The target was a DUF503 domain-containing protein from a Synergistaceae bacterium.

Target sequence: MLRNRGGETTFQLGGVPCYFGILLAELEIPWSRSLKDRRMVVRSLLEKLRKGANVTASDLGPDGAWAMVCLAVATAANDIGQVKSVLDRAEDFLDREAESLDFEMLATRRKVGSYDEFSNREN

Starting minibinder sequence: PSPELEKYTRELADFFDRLAPDKGEEKDAVLRAAETPQQRFNAVVRLIYGLLGRAGGSKELKELLERARRANAEARREARRAEDEDDDD

Predicted starting complex, target first:
Amino acid sequence: MLRNRGGETTFQLGGVPCYFGILLAELEIPWSRSLKDRRMVVRSLLEKLRKGANVTASDLGPDGAWAMVCLAVATAANDIGQVKSVLDRAEDFLDREAESLDFEMLATRRKVGSYDEFSNREN
Amino acid sequence: PSPELEKYTRELADFFDRLAPDKGEEKDAVLRAAETPQQRFNAVVRLIYGLLGRAGGSKELKELLERARRANAEARREARRAEDEDDDD
């Protein structure tokens, strides 16, 4: 399978599977009256997501809106079931935090895909 | 689907009517403008927070919100399943 351990010849990872997923979550904080209120909620969510799961998590904005938040949560693994499970747990976590921080989950979207190699042109 | 979300949304609307009986027309107008069960839920929650602020009212309100949020989460999952592009991959 892999023969050259450091070869520059751009090897394919020997058929090692690579799957990725991203969860987008839109939420609203109906009691928020400032960017500070928004930041308090978002900072708490991002810190807990990053610490509690194998994910990268980001605040996508929109900037200037103090009640609306869009979060991105992304993960990669060698098993598509694991990717889906990580995103399920992230969404479940957000639903539980909605009770603690009093926000509403408006919508979620996901993309899960394979990244077998760099063969998909631009991806 | 949403029958449970609509049920809890109606209970929240009734709770709003007890809090602000003089604002029933405003509430009805806002709920009529909402086109989906989720939009109606979000609208009534906003009206309640507009009256009470963050602290929220009674144990009854907290329990209603908890049930409605759970119903909303289930509805959201069902909608996503129906819309999953499946993957044609």

All structures, and the effect of every sequence change, were computed rather than measured.

The first candidate changed the binder's arginine 76 to asparagine, which was predicted to hurt binding greatly. From helix 4, Arg76 had formed salt bridges with the target's Glu91 and Asp95 while lying against its Met105 and Thr108. The variant could not be placed reliably on the target, probably because a short, neutral amide offers neither the reach nor the charge of arginine.

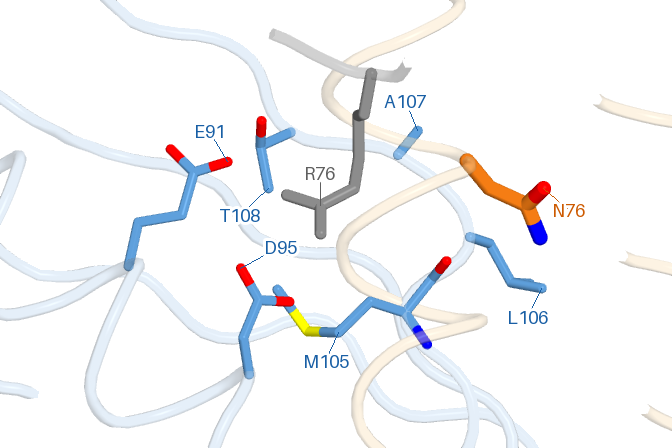
Arginine 76 to asparagine, overlaid on the parent pose near target Glu91, Asp95, Met105 and Thr108, with the old side chain gray, the new one orange and target residues blue. The close-ups each come from a single predicted structure, whose polar contacts are dashed; the description keeps to bonds found in a majority of the models.

Introducing arginine 76 to leucine into the binder sharply decreased its predicted affinity. No dependable binding mode emerged. Leucine could in principle pack against the target's Met105, but it has nothing to offer the carboxylates of Glu91 and Asp95.

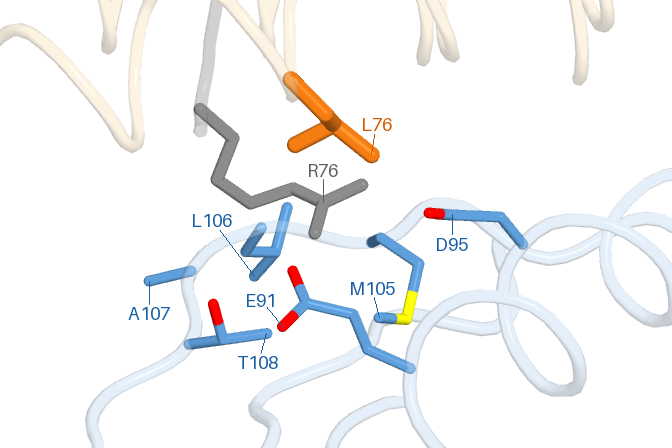
Arginine 76 to leucine, overlaid on the parent pose near target Glu91, Asp95 and Met105.

Once arginine 69 to glycine and arginine 77 to methionine were introduced together, the design became a much weaker binder in the model. Both sit in helix 4. Arg69 had paired with the target's Glu99, Asp102 and Glu104 and rested on Ala98, while Arg77 had paired with Asp92 and Asp95. The complex became uncertain. Lost charge and glycine's tendency to destabilize helices were plausible causes, but the substitutions could not be assessed separately.

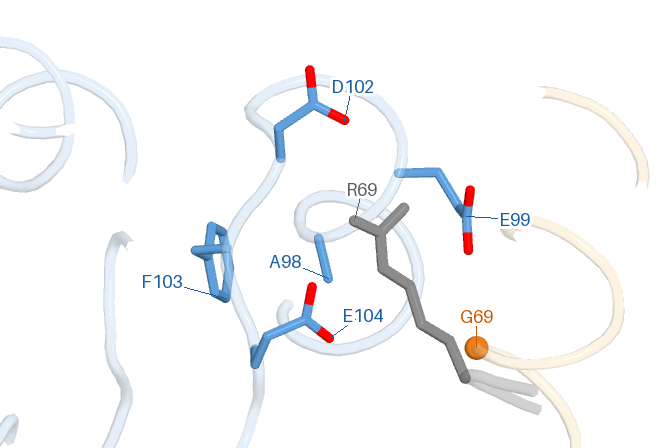
Arginine 69 to glycine, overlaid on the parent pose near target Glu99, Asp102 and Glu104.

With phenylalanine 41 to tyrosine and arginine 54 to valine, binding was expected to stay about level with the parent sequence. In helix 3, Phe41 had rested against the target's Glu104, and Tyr41 hydrogen-bonded to it instead. In the following loop, Val54 touched the target's Arg33, whereas Arg54 had touched Trp31. The binder shifted, adding hydrogen bonds from its Arg69 to the target backbone but losing contact between its Arg80 and the target's Arg110. Gains and losses may have cancelled, and neither substitution was kept.

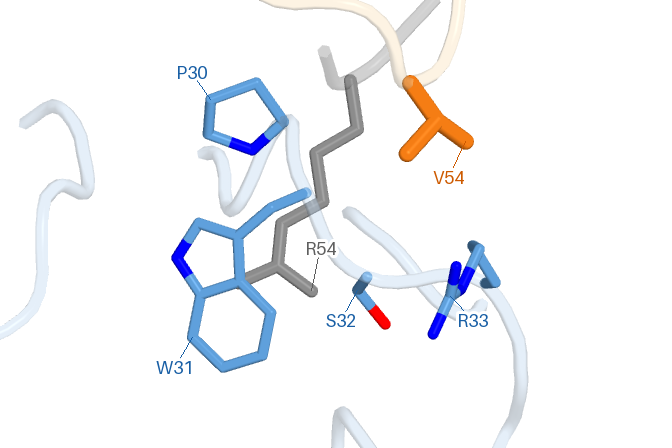
Arginine 54 to valine near target Trp31 and Arg33, with the old binder overlaid on the new pose.

Per the model, binding after arginine 76 to isoleucine moved far downward. The binder's position was again unresolved. Like leucine, isoleucine cannot replace the salt bridges to the target's Glu91 and Asp95, and its branching near the backbone is also less suited to a helix.

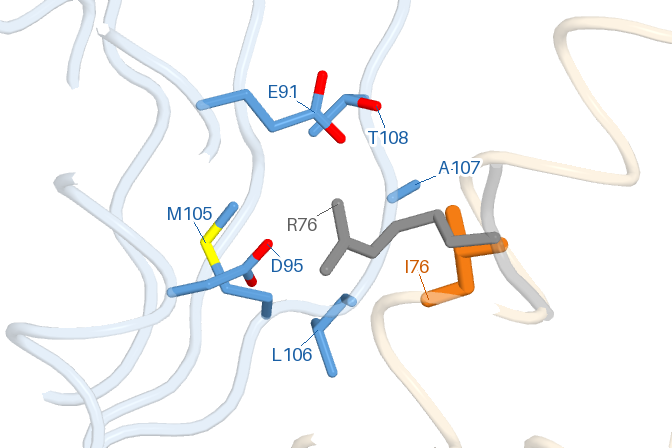
Arginine 76 to isoleucine, overlaid on the parent pose near target Glu91, Asp95 and Met105.

The arginine 69 to lysine variant's predicted grip on the target was far looser than before. Although the positive charge remained, no trustworthy arrangement was found. Arginine's broad guanidinium group can engage several carboxylates at once, and lysine's compact amine probably could not span the target's Glu99, Asp102 and Glu104.

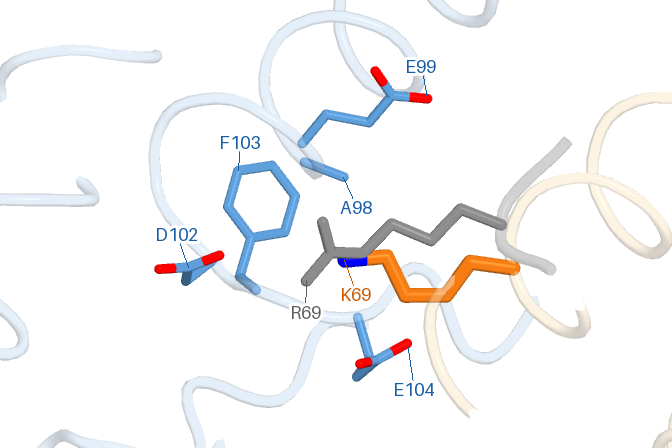
Arginine 69 to lysine near target Glu99, Asp102 and Glu104.

The next candidate combined glutamine 38 to leucine with arginine 76 to tryptophan, and was predicted to hurt binding severely. Gln38, in helix 3, had only grazed the target's Met105 and Leu106. The variant had no well-defined placement. Given the earlier results at position 76, losing that arginine's salt bridges could have been enough, so little was learned about Leu38.

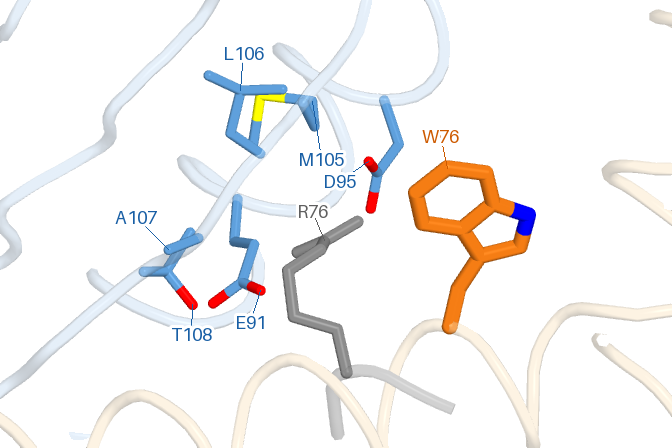
Arginine 76 to tryptophan, overlaid on the parent pose near target Glu91, Asp95 and Met105.

Introducing phenylalanine 16 to tyrosine increased the binder's predicted affinity. This position lies in helix 1, and neither side chain touched the target consistently, so the contacts did not explain the gain. An indirect effect on the binder's own fold was possible. The candidate became the parent sequence.

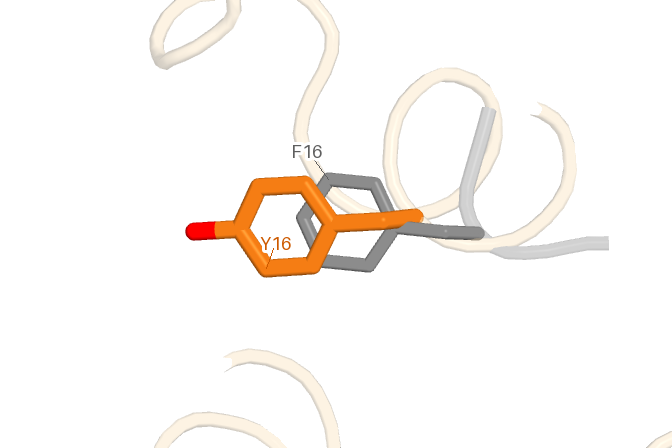
Phenylalanine 16 to tyrosine, with no target residue close enough to be drawn.

Once arginine 54 to proline was introduced, the design became a weaker binder in the model. In this parent, Arg54 lay against the target's Trp31 and formed a salt bridge with Asp102. Pro54 touched Arg33 instead, and the binder's Val45 and Tyr49 lost contact with the target's Pro30 and Trp31, respectively. Since valine had been tolerated alongside Tyr41, proline's constraint on the loop may have mattered in addition to the lost charge.

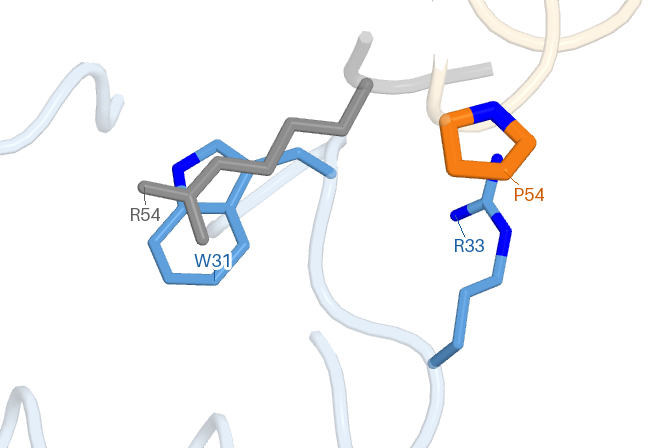
Arginine 54 to proline near target Trp31 and Arg33, with the old binder overlaid on the new pose.

With asparagine 42 to alanine, binding was expected to increase greatly relative to the parent sequence. Asn42, in helix 3, had leaned on the target's Leu106. Ala42 packed against Glu104 instead, and the binder's Arg76 regained contact with the target's Thr108. A small, helix-favoring residue probably let helix 3 settle against the target's strands without burying a polar amide. The substitution was carried forward with Tyr16.

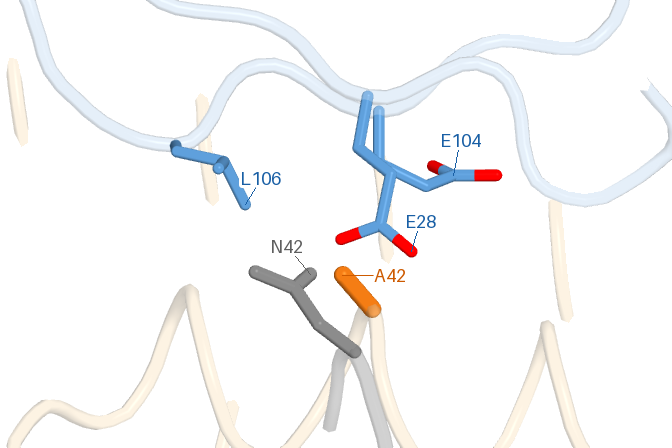
Asparagine 42 to alanine near target Glu28, Glu104 and Leu106.

Per the model, binding after glutamine 38 to arginine and arginine 69 to glutamate moved steeply downward. Gln38 had been resting on the target's Leu106, and Arg69 had been paired with its Glu99, Asp102 and Glu104. The variant could not be positioned with confidence. Placing a negative charge in that acidic cluster was the likelier cause, although neither substitution was tested alone.

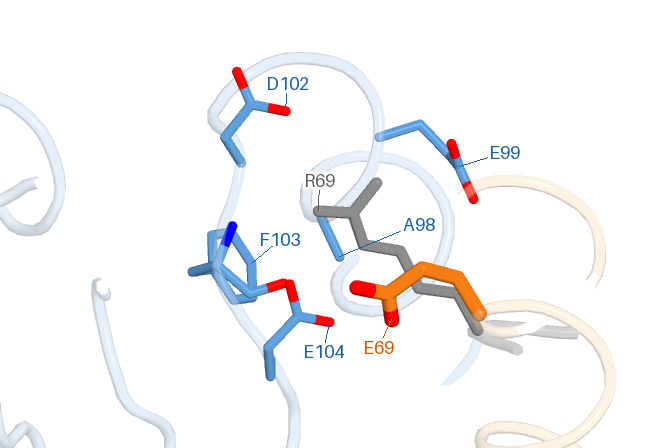
Arginine 69 to glutamate, overlaid on the parent pose near target Glu99, Asp102 and Glu104.

The arginine 76 to histidine variant's computed grip was much looser than the parent's. The binder adopted a different pose, in which His76 hydrogen-bonded to the target's Asp95 and still touched Met105. The salt bridges and the Thr108 contact were gone. Histidine is shorter and mostly uncharged at neutral pH, which would explain why it filled only part of arginine's role.

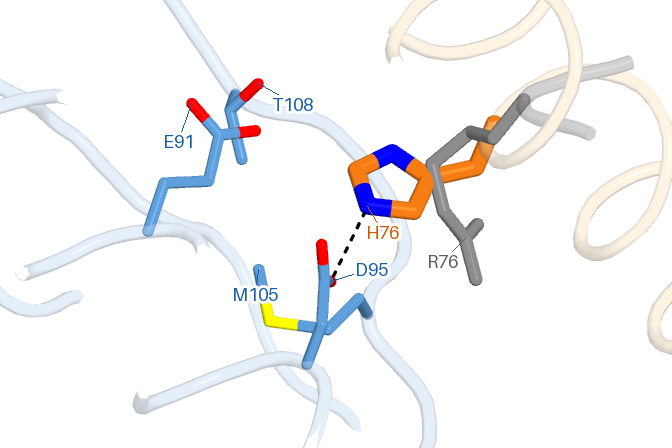
Arginine 76 to histidine near target Glu91, Asp95 and Met105, with the old binder overlaid on the new pose.

Another candidate paired glutamine 38 to methionine with arginine 77 to tyrosine, and was predicted to hurt binding. The binder sat differently on the target. Met38 only brushed the target's Leu106 and Ala107, whereas Gln38 had packed against Leu106. Tyr77 made no lasting contact in place of the salt bridge from Arg77 to the target's Asp92. Either loss could have contributed.

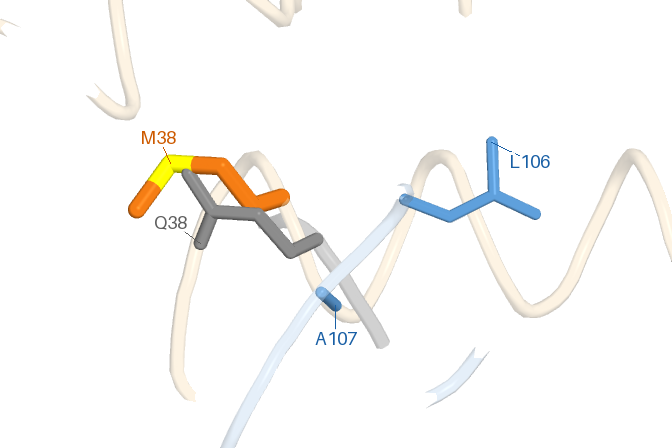
Glutamine 38 to methionine near target Leu106 and Ala107, with the old binder overlaid on the new pose.

Introducing arginine 54 to proline, this time into the parent carrying Ala42, decreased predicted affinity again. Pro54 once more traded the target's Trp31 and Asp102 for Arg33. The binder's Arg46 gained packing against the target's Glu28, and its Arg69 a hydrogen bond to the backbone of Phe103, but these apparently did not compensate. Ala42 also lost its contact with the target's Glu104.

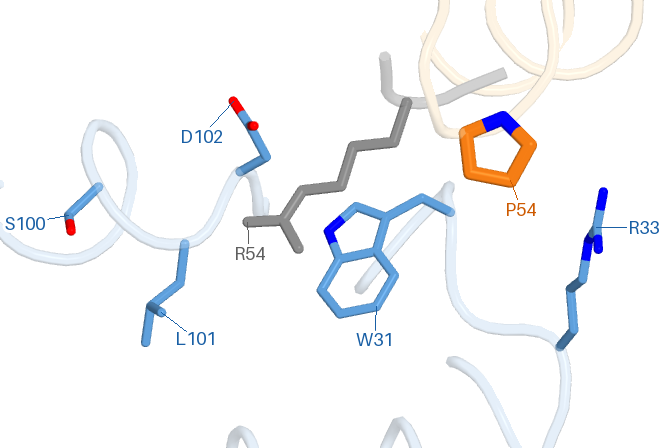
Arginine 54 to proline near target Trp31, Arg33 and Asp102.

Once alanine 73 to asparagine was introduced, the design was predicted to be a far weaker binder. Ala73, in helix 4, had fitted against the target's Asp95, which Asn73 scarcely reached. The pose shifted, and the binder's Phe41 and Ala42 moved from the target's Glu104 to Leu106. The larger, polar side chain probably could not be accommodated where the helices approached closely.

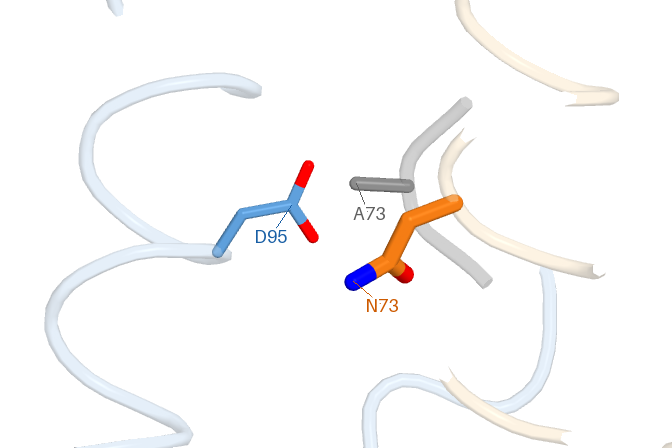
Alanine 73 to asparagine near target Asp95.

With arginine 69 to leucine, binding was expected to fall far below that of the parent sequence. No credible complex was obtained. Leucine might mimic the packing of arginine's aliphatic portion against the target's Ala98, but it would leave Glu99, Asp102 and Glu104 without this positive partner.

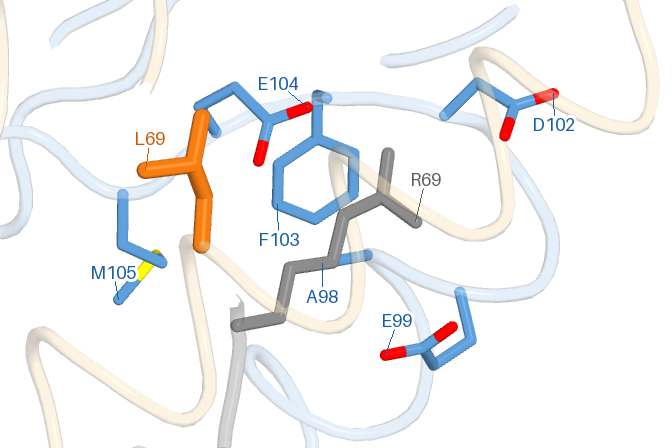
Arginine 69 to leucine, overlaid on the parent pose near target Ala98, Glu99, Asp102 and Glu104.

Per the model, binding after glutamine 38 to glutamate moved sharply downward. Glu38 gave up packing on the target's Leu106 and hydrogen-bonded to the backbone of Thr108. The binder slid, with its Phe41 and Ala42 leaving the target's Glu104 and its Val45 leaving Pro30. A carboxylate may have been poorly suited to lying against leucine on an already acidic surface, and the new hydrogen bond did not appear to offset the displacement.

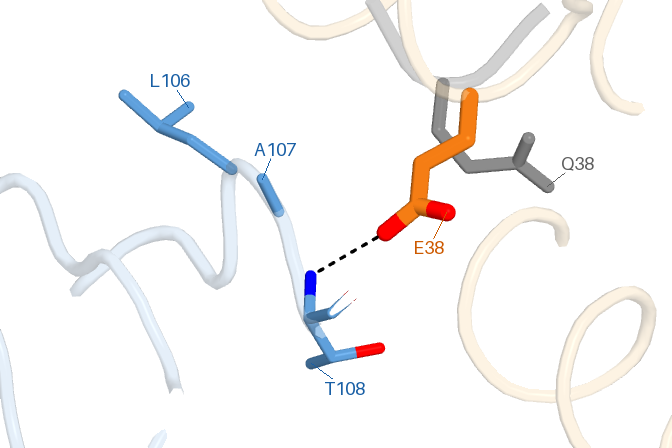
Glutamine 38 to glutamate near target Leu106 and Thr108, with the old binder overlaid on the new pose.

The arginine 69 to lysine variant, now made with Tyr16 and Ala42, had a much looser predicted grip than its parent. This time a pose was obtained. Lys69 kept the salt bridge to the target's Glu104 but not those to Glu99 and Asp102, and the binder's Phe41 and Ala42 slipped off Glu104. This supported the inference that the site needed arginine's shape as well as its charge.

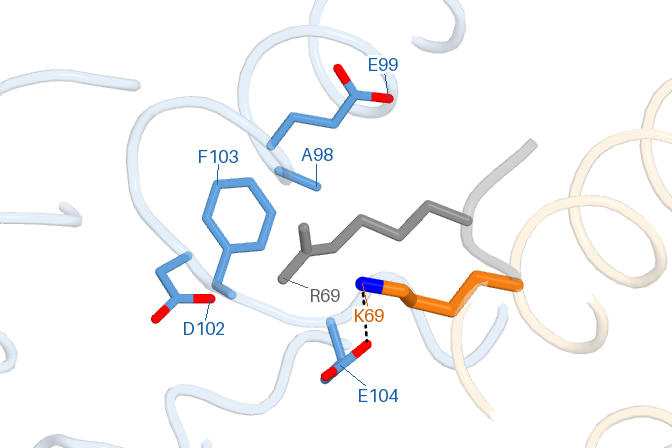
Arginine 69 to lysine near target Glu99, Asp102 and Glu104.

A further candidate combined valine 45 to leucine with leucine 65 to isoleucine, and was predicted to help binding. In helix 3, Leu45 kept valine's contact with the target's Pro30 and also reached Glu104. In helix 4, Leu65 had lightly touched the target's Glu99 and Glu104, while Ile65 made no persistent contact. The binder's Ala42, Arg54 and Arg80 gained contacts with the target's Glu28, Ser100 backbone and Asp88, respectively, although Arg69 lost its salt bridge to Glu99. Fuller packing by Leu45 was a plausible explanation, but it was not isolated. Both substitutions were kept.

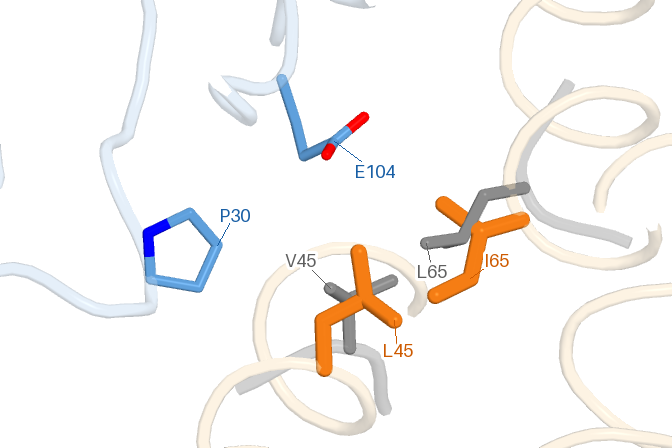
Valine 45 to leucine and leucine 65 to isoleucine, with target Pro30 and Glu104.

This candidate was the best overall. With Tyr16, Ala42, Leu45 and Ile65, it had a confidently modelled interface and far stronger predicted binding than the starting design.

Final sequence: PSPELEKYTRELADFYDRLAPDKGEEKDAVLRAAETPQQRFAAVLRLIYGLLGRAGGSKELKELIERARRANAEARREARRAEDEDDDD

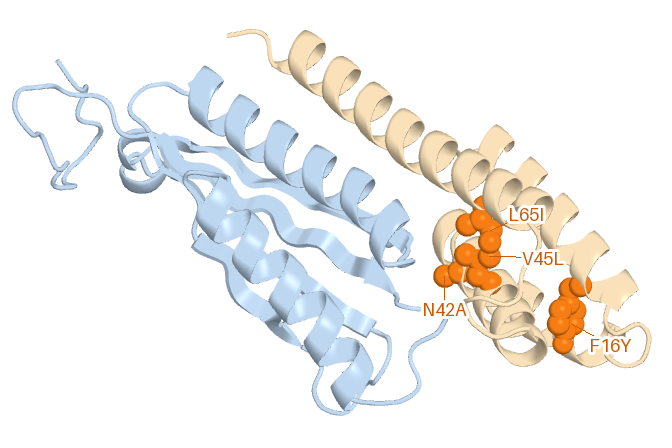
The final complex, with the target pale blue, the binder pale orange and side chains that differ from the start shown as orange spheres.

The predictions favored a binder that met this acidic surface with arginines along helix 4. Arg69, engaging the target's Asp102 and Glu104, and Arg76, engaging Glu91 and Asp95, tolerated none of the replacements tried. The binder's Arg70, Arg77 and Arg80 added salt bridges to the target's Glu99, Asp92 and Asp88, though their individual contributions were not tested. Between them, position 73 favored alanine over asparagine.

On helix 3, the predictions favored close packing: neutral Gln38 on the target's Leu106, Phe41 on Glu104, a small alanine at 42, and leucine at 45 (tested only with Ile65) spanning Pro30 and Glu104. The binder's Tyr49 and Arg54 covered the target's Trp31, and tyrosine was preferred at 16, away from the interface. The changes to avoid were removing the arginine at 69 or 76, even for lysine at 69, and placing asparagine at 42 or 73, glutamate at 38 or proline at 54.